Substitutions in a minibinder against a MarR-type protein

The target is an HTH marR-type domain-containing protein from Sphingobacterium, possibly a single domain of it: MKNESMNPVKPLVDSIIALRTSLKQYYIQKIKEQQLDITYEMLQVLAALWKKEQMNQQDIATAIQKNKASVTPLIDNLCKRDLVRRVSDPNDRRNNLIELTVKGDEYRTLLDPVQQELYRVILQEIAENKVLEITETLEKLTSIIEKQ

The starting design is a 74-residue minibinder: VPPDGSVDEAYRELLEIIDRYYEFFAEQGDEEFAEDLPEILDLAREVARGDEEAERRLIRLFRRLSKDRDFVFV

This is the structural model for those sequences.
Amino acid sequence: MKNESMNPVKPLVDSIIALRTSLKQYYIQKIKEQQLDITYEMLQVLAALWKKEQMNQQDIATAIQKNKASVTPLIDNLCKRDLVRRVSDPNDRRNNLIELTVKGDEYRTLLDPVQQELYRVILQEIAENKVLEITETLEKLTSIIEKQ
Amino acid sequence: VPPDGSVDEAYRELLEIIDRYYEFFAEQGDEEFAEDLPEILDLAREVARGDEEAERRLIRLFRRLSKDRDFVFV
């Protein structure tokens, strides 16, 4: 019990990491299948902007857990594809905000069916009440970690 | 020579996008898209002319029609 190789939390953490990896690969595959001209990281930026109409680059970096230097080329690539644009911050003309174009917003409608199909398949295999129990446990784990 | 050509191309592209939104909402049984179509097309004309505020309004309209169904969080 004091042996670290016997700790039951380790395989739980390993499973969470494996699940995150599988979800990432699922969306990478769907991007390829639909011939969307974006990378997974560019999709993460779009997803942040689907939640909030305008964000500066630091806000985006925080939302996708990257540093600002990593986000700048993602935004440049999205601008080249006319999926987002930079606009002047009315409170600071030197601070640019990032917002979606209509074309960038449309990616939401392309990927929503992808997400709904995944959810449908999961619910075929795992009962809804069990899904809710798992969610509660994951939220508690998150809270325990964040208090440290 | 003709800047009108670039606006026509932008508008044609917007109409294709609008048609895909229509298909998306129709598959969900949504009837509200058709009721808003005159406003959607008016905004699309302004977006094709480069009106960024019209584009923000059009995006907000599409999100309202989606009933704020949340995006895919990846």

The site is mostly helical. The binder's first and third helices lie against the target helix that carries V102, D105, E106, R108, T109 and D112. The third also reaches target W50, E53 and the strand residues R85, E99 and L100, while the binder's tail extends to target Y27, Y40, L43 and Q44. All structures and outcomes here are a model's predictions, not laboratory measurements.

1. What happens with D to Q at position 70, in the binder's tail? Prediction: Binding is expected to stay about the same. Both side chains only graze target Q115, so the negative charge seems to contribute little in this setting. The substitution is dropped, and the starting sequence remains the best design so far.

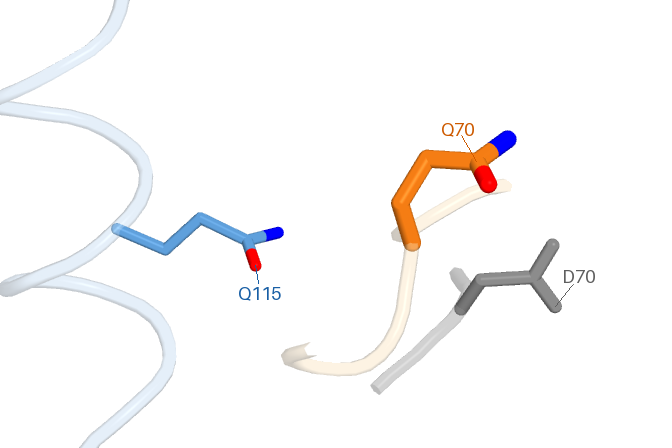
D to Q at position 70 is shown near target Q115, with the old side chain gray, the new one orange and the target blue. The close-ups each come from a single predicted structure, whose polar contacts are dashed; a bond that most other predictions lack is treated as absent in the text.

2. Does V to T at position 72, also in the tail, make a difference? Prediction: The modelled effect is neutral, and valine stays. V72 rests against target Y27 and L111. Threonine, similar in size but polar, gives up that packing and forms a backbone hydrogen bond with target Q115. Meanwhile binder F71 picks up target L111 and Q115, and binder F73 meets target L43, which may offset the loss.

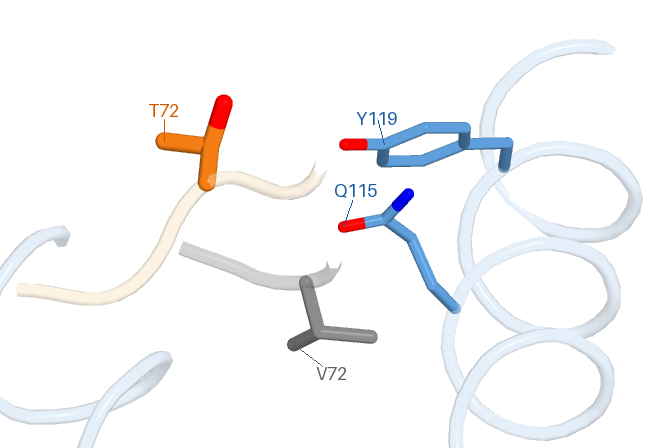
V to T at position 72 appears with target Q115 and Y119, the old binder laid onto the new pose.

3. How does the binder fare with I to T at position 59, in its third helix? Prediction: Computed affinity falls sharply, and the mutant is set aside. I59 spreads across target L100, T101, V102 and D105, whereas threonine reaches only V102. Binder E52 also trades its salt bridge to target R85 for a backbone hydrogen bond, and binder R63 stops packing against target W50. This patch probably needs the larger nonpolar surface of isoleucine.

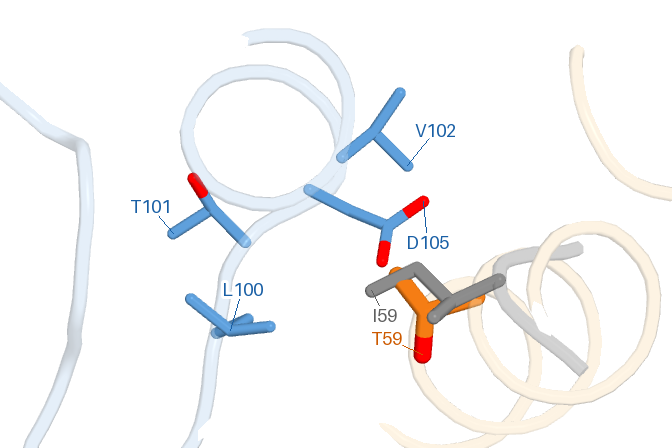
I to T at position 59 is drawn with target L100, T101, V102 and D105.

4. What about L to H at position 58, one residue earlier? Prediction: This mutant is far less likely to bind, by the model, so leucine stays. Both residues lie against target V102, and the scattered contact changes elsewhere do not explain the drop. A flat, polar ring may be a poor partner for valine, or may fit badly among the binder's own helices.

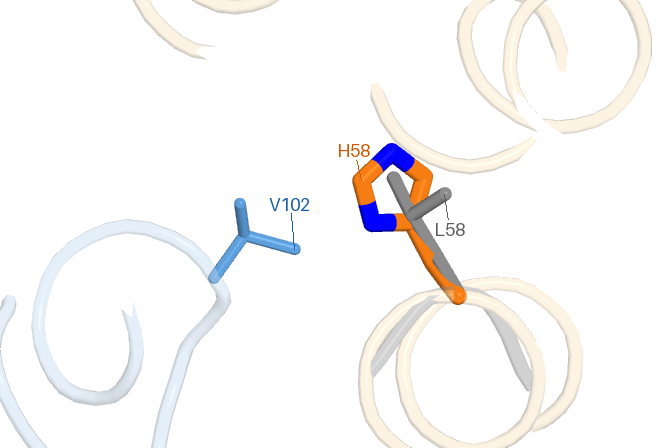
L to H at position 58 is shown beside target V102.

5. What follows from E to F at position 55, in the third helix? Prediction: The substitution is predicted to impair binding severely and is discarded. E55 forms a salt bridge with target R85, sits against T101 and V102, and hydrogen-bonds to the V102 backbone. The model cannot place the mutant reliably, so its contacts are unknown. Phenylalanine's side chain can make neither polar interaction, which is a plausible cause.

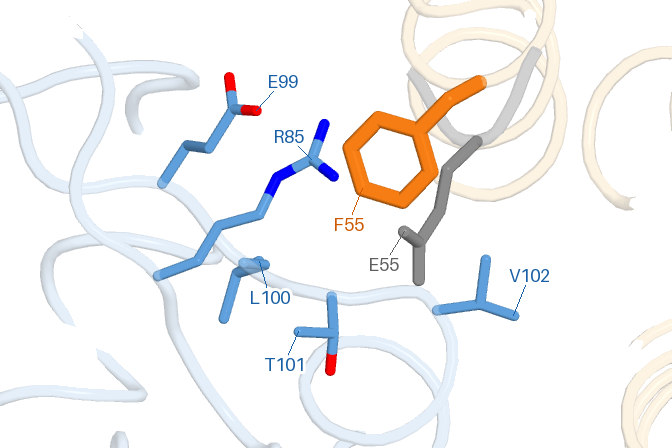
E to F at position 55 appears with target R85, E99, L100, T101 and V102.

6. What does R to P at position 56, in the same helix, do? Prediction: The computed effect is strongly negative, and arginine is retained. R56 lies along target E99 and pairs with its charge, while proline only brushes target E53, R85 and E99. Binder E52 loses its packing and salt bridge with R85 too. Proline lacks the backbone NH that a helix uses for hydrogen bonding, so distortion may add to the cost.

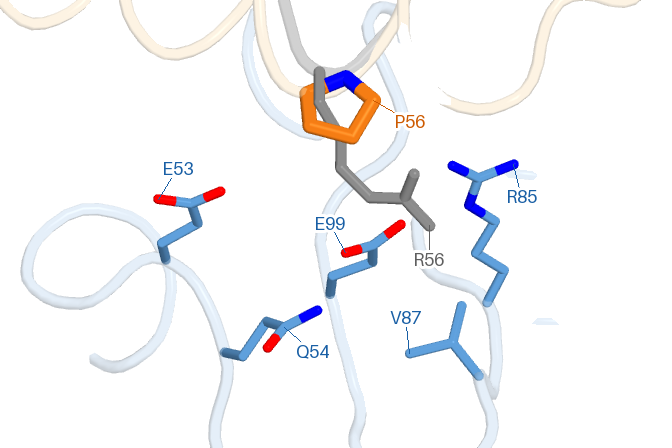
R to P at position 56 is drawn with target E53, Q54, R85, V87 and E99.

7. How does L to S at position 58 compare with the best design so far? Prediction: The mutant is predicted to bind worse and is not kept. Small, polar serine hardly reaches target V102, where leucine makes close contact. Serine costs less than histidine, but together they suggest that this position needs a well-fitting nonpolar side chain.

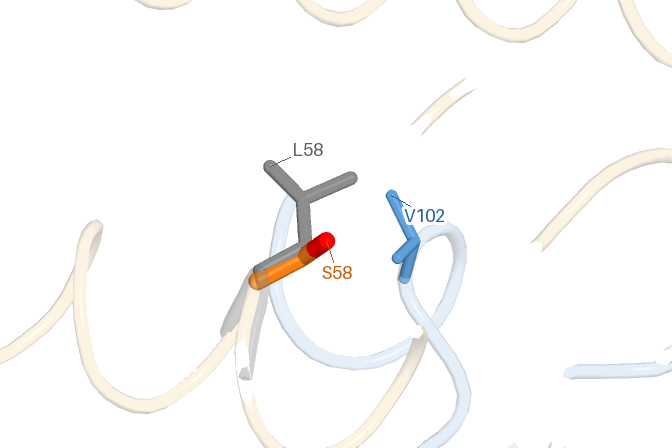
L to S at position 58 is shown next to target V102.

8. What is the effect of F to R at position 62, in the third helix? Prediction: Modelled affinity drops steeply, so phenylalanine stays. F62 has only glancing contact with target D105 and R108, and the mutant yields no dependable binding pose. The contacts leave the result unexplained. One possibility is that the ring supports the binder's own core, where a charge would be hard to accommodate.

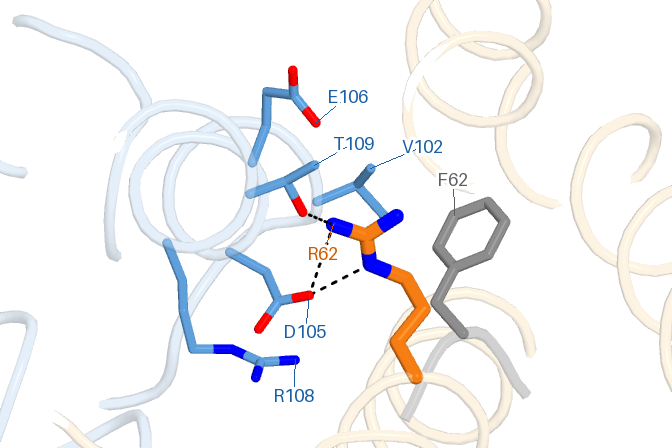
F to R at position 62 appears with target V102, D105, E106, R108 and T109.

9. What comes of I to Q at position 17, in the first helix? Prediction: The model makes this mutant less likely to bind, and it is dropped. Like isoleucine, glutamine touches target V102 and E106, and it adds a hydrogen bond to the V102 backbone. That bond apparently fails to repay the cost of taking an amide out of water and putting it where a nonpolar side chain fits.

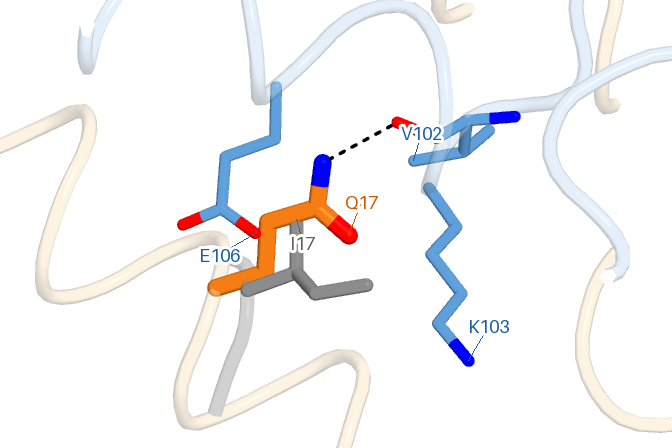
I to Q at position 17 is drawn with target V102, K103 and E106.

10. What happens with F to Y at position 62? Prediction: Binding is expected to be much worse, and the substitution is rejected. Either ring only skims target D105 and R108. In the tail, binder D70 and F71 gain contacts while V74 loses target Q44, which hardly accounts for so large an effect. If the ring is tightly enclosed within the binder, even an added hydroxyl could disturb it.

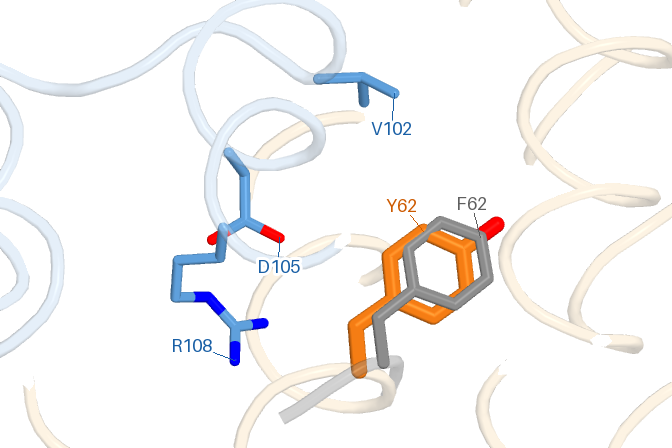
F to Y at position 62 is shown with target V102, D105 and R108.

11. Does R to N at position 63, in the third helix, make a difference? Prediction: The computed effect is negative, so arginine remains. R63 hydrogen-bonds to the backbone of target L49 and W50, leans on W50 and forms a salt bridge with D105. Asparagine has only a hydrogen bond to target R108. It removes a positive charge from beside R108, but arginine's long reach seems to be worth more.

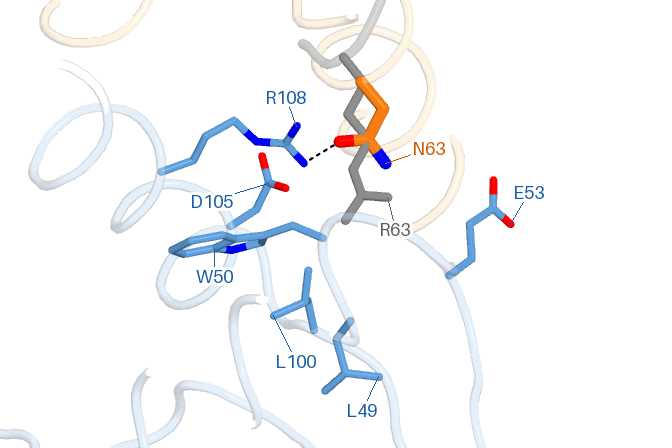
R to N at position 63 appears with target L49, W50, E53, L100, D105 and R108.

12. How does the binder fare with F to Y at position 24, in its first helix? Prediction: Computed affinity rises, and this mutant becomes the best design so far. Tyrosine preserves the ring's packing against target T109 and D112 and adds a hydrogen bond to D112. Gaining a polar partner without sacrificing packing probably explains the benefit. New tail contacts may help too, although the same ones appear in mutant 2 with no net gain.

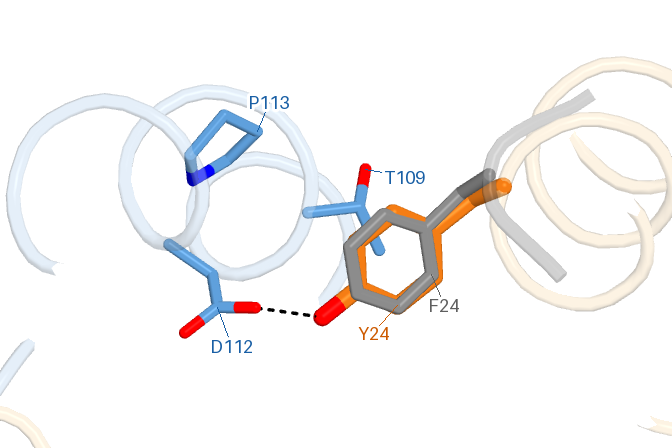
F to Y at position 24 is drawn with target T109, D112 and P113.

13. With Y24 in place, what does Y to Q at position 21, in the same helix, do? Prediction: The substitution is predicted to improve binding, and the best design so far now carries Q21 and Y24. Y21 hydrogen-bonds to target D105 and the E106 backbone and rests on E106 and T109. Glutamine confines itself to T109, with both packing and a hydrogen bond. Binder I17 gains contact with target V102, and binder V74 with target Y27, while the F71 and F73 contacts gained with Y24 are lost. The slimmer side chain may let the helix settle more comfortably.

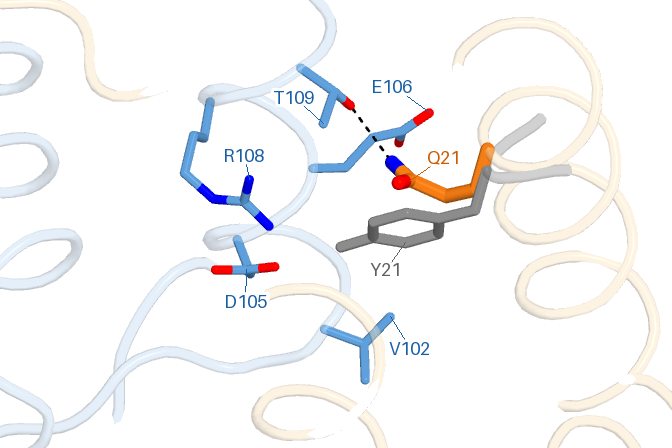
Y to Q at position 21 is shown with target V102, D105, E106, R108 and T109.

14. What about E to R at position 16, also in the first helix? Prediction: Modelled affinity is essentially unchanged, and glutamate stays. Neither residue has a lasting contact with the target, so the reversed charge probably faces solvent.

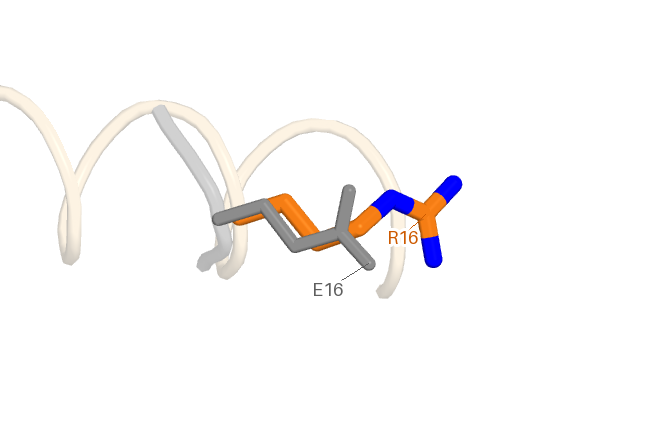
E to R at position 16 appears with no target residue close enough to draw.

15. What follows from E to F at position 55 in the design carrying Q21 and Y24? Prediction: The mutant is predicted to bind far worse and is discarded. This time the ring can be placed, against target R85, E99, T101 and V102, but the salt bridge to R85 and the hydrogen bond to the V102 backbone are gone. Binder E52, R56 and L58 also lose packing, though the tail gains contacts with target D112 and Q115. Both tests of this substitution suggest that bulk cannot replace glutamate's polar interactions.

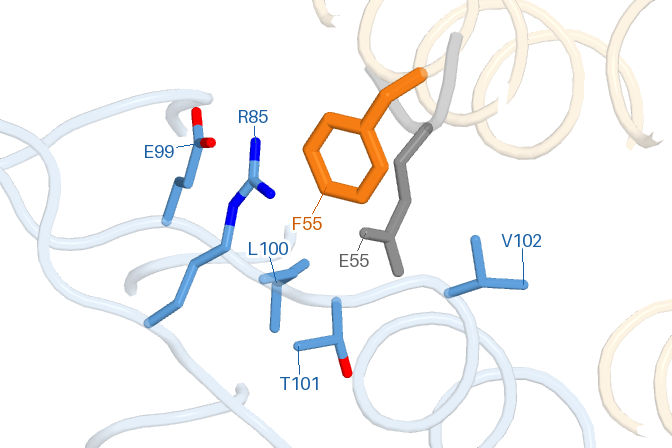
E to F at position 55 is drawn with target R85, E99, L100, T101 and V102.

16. What is the effect of E to A at position 35, in the second helix? Prediction: By the model, the mutant is about as likely to bind as the best design so far, and it is not adopted. Neither side chain engages the target steadily, and both suit a helix, which may be why the exchange is tolerated.

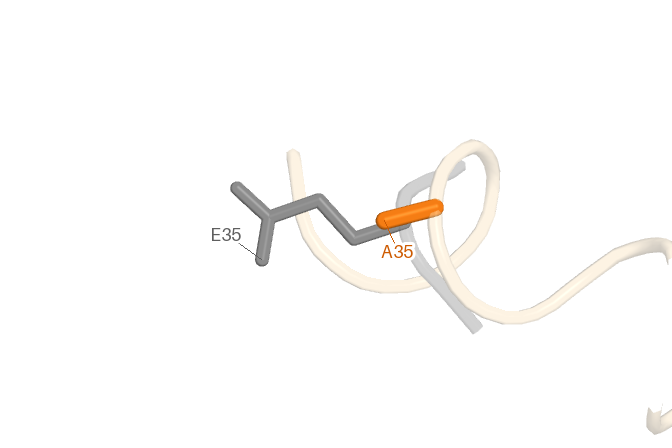
E to A at position 35 is shown with no target residue near enough to include.

17. What comes of F to Q at position 62? Prediction: Computed affinity falls a long way, and phenylalanine is retained. F62 lightly touches target V102, D105 and R108, and glutamine grazes just D105 and R108. Binder V74 loses target Y27 and Y40, while binder R69 and F71 gain contacts. Direct contact again explains little, but arginine, tyrosine and glutamine all add polarity, consistent with a nonpolar structural role for F62.

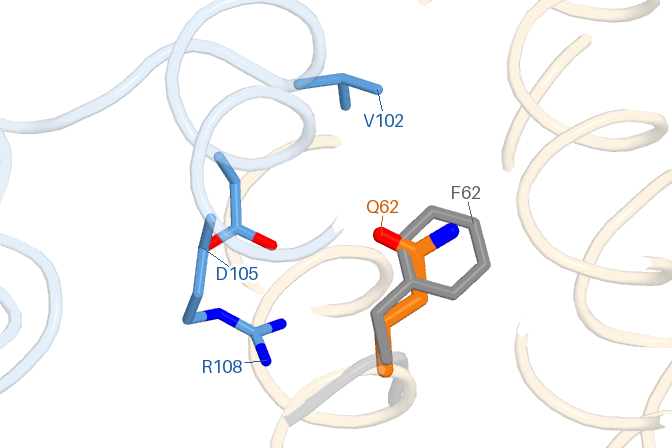
F to Q at position 62 appears with target V102, D105 and R108.

The best design overall combines F to Y at position 24 with Y to Q at position 21, and is predicted to bind better than the start, with a confidently modelled interface: VPPDGSVDEAYRELLEIIDRQYEYFAEQGDEEFAEDLPEILDLAREVARGDEEAERRLIRLFRRLSKDRDFVFV

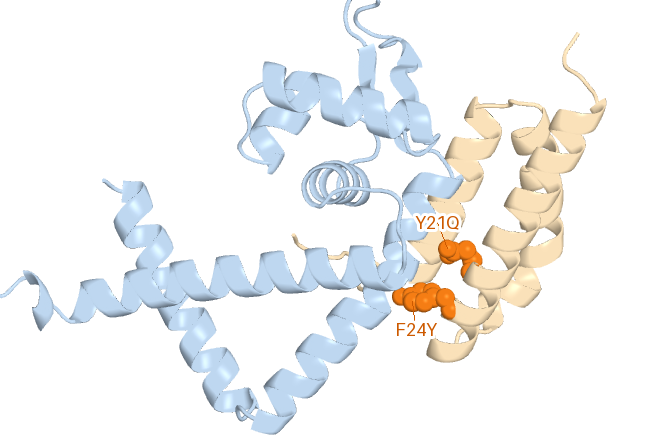
The final complex has the target in pale blue and the binder in pale orange, with the side chains that differ from the start as orange spheres.

What does this target want from a binder? The predictions favor nonpolar side chains around target V102, supplied by binder I17, L58 and I59 along with the untested L14. Beside that patch they favor long, complementary charged residues: binder E55 for target R85 and the V102 backbone, R56 for target E99, and R63 for target D105 and the backbone of L49 and W50. On the binder's first helix they favor side chains that both pack and hydrogen-bond, Q21 at target T109 and Y24 at target D112.

The substitutions tried at binder positions 16, 35, 70 and 72 make little predicted difference. The model argues against polar replacements in the cluster around target V102, a ring in place of E55, proline at position 56 and a short side chain at position 63. It also favors keeping phenylalanine at position 62, however little that residue touches the target.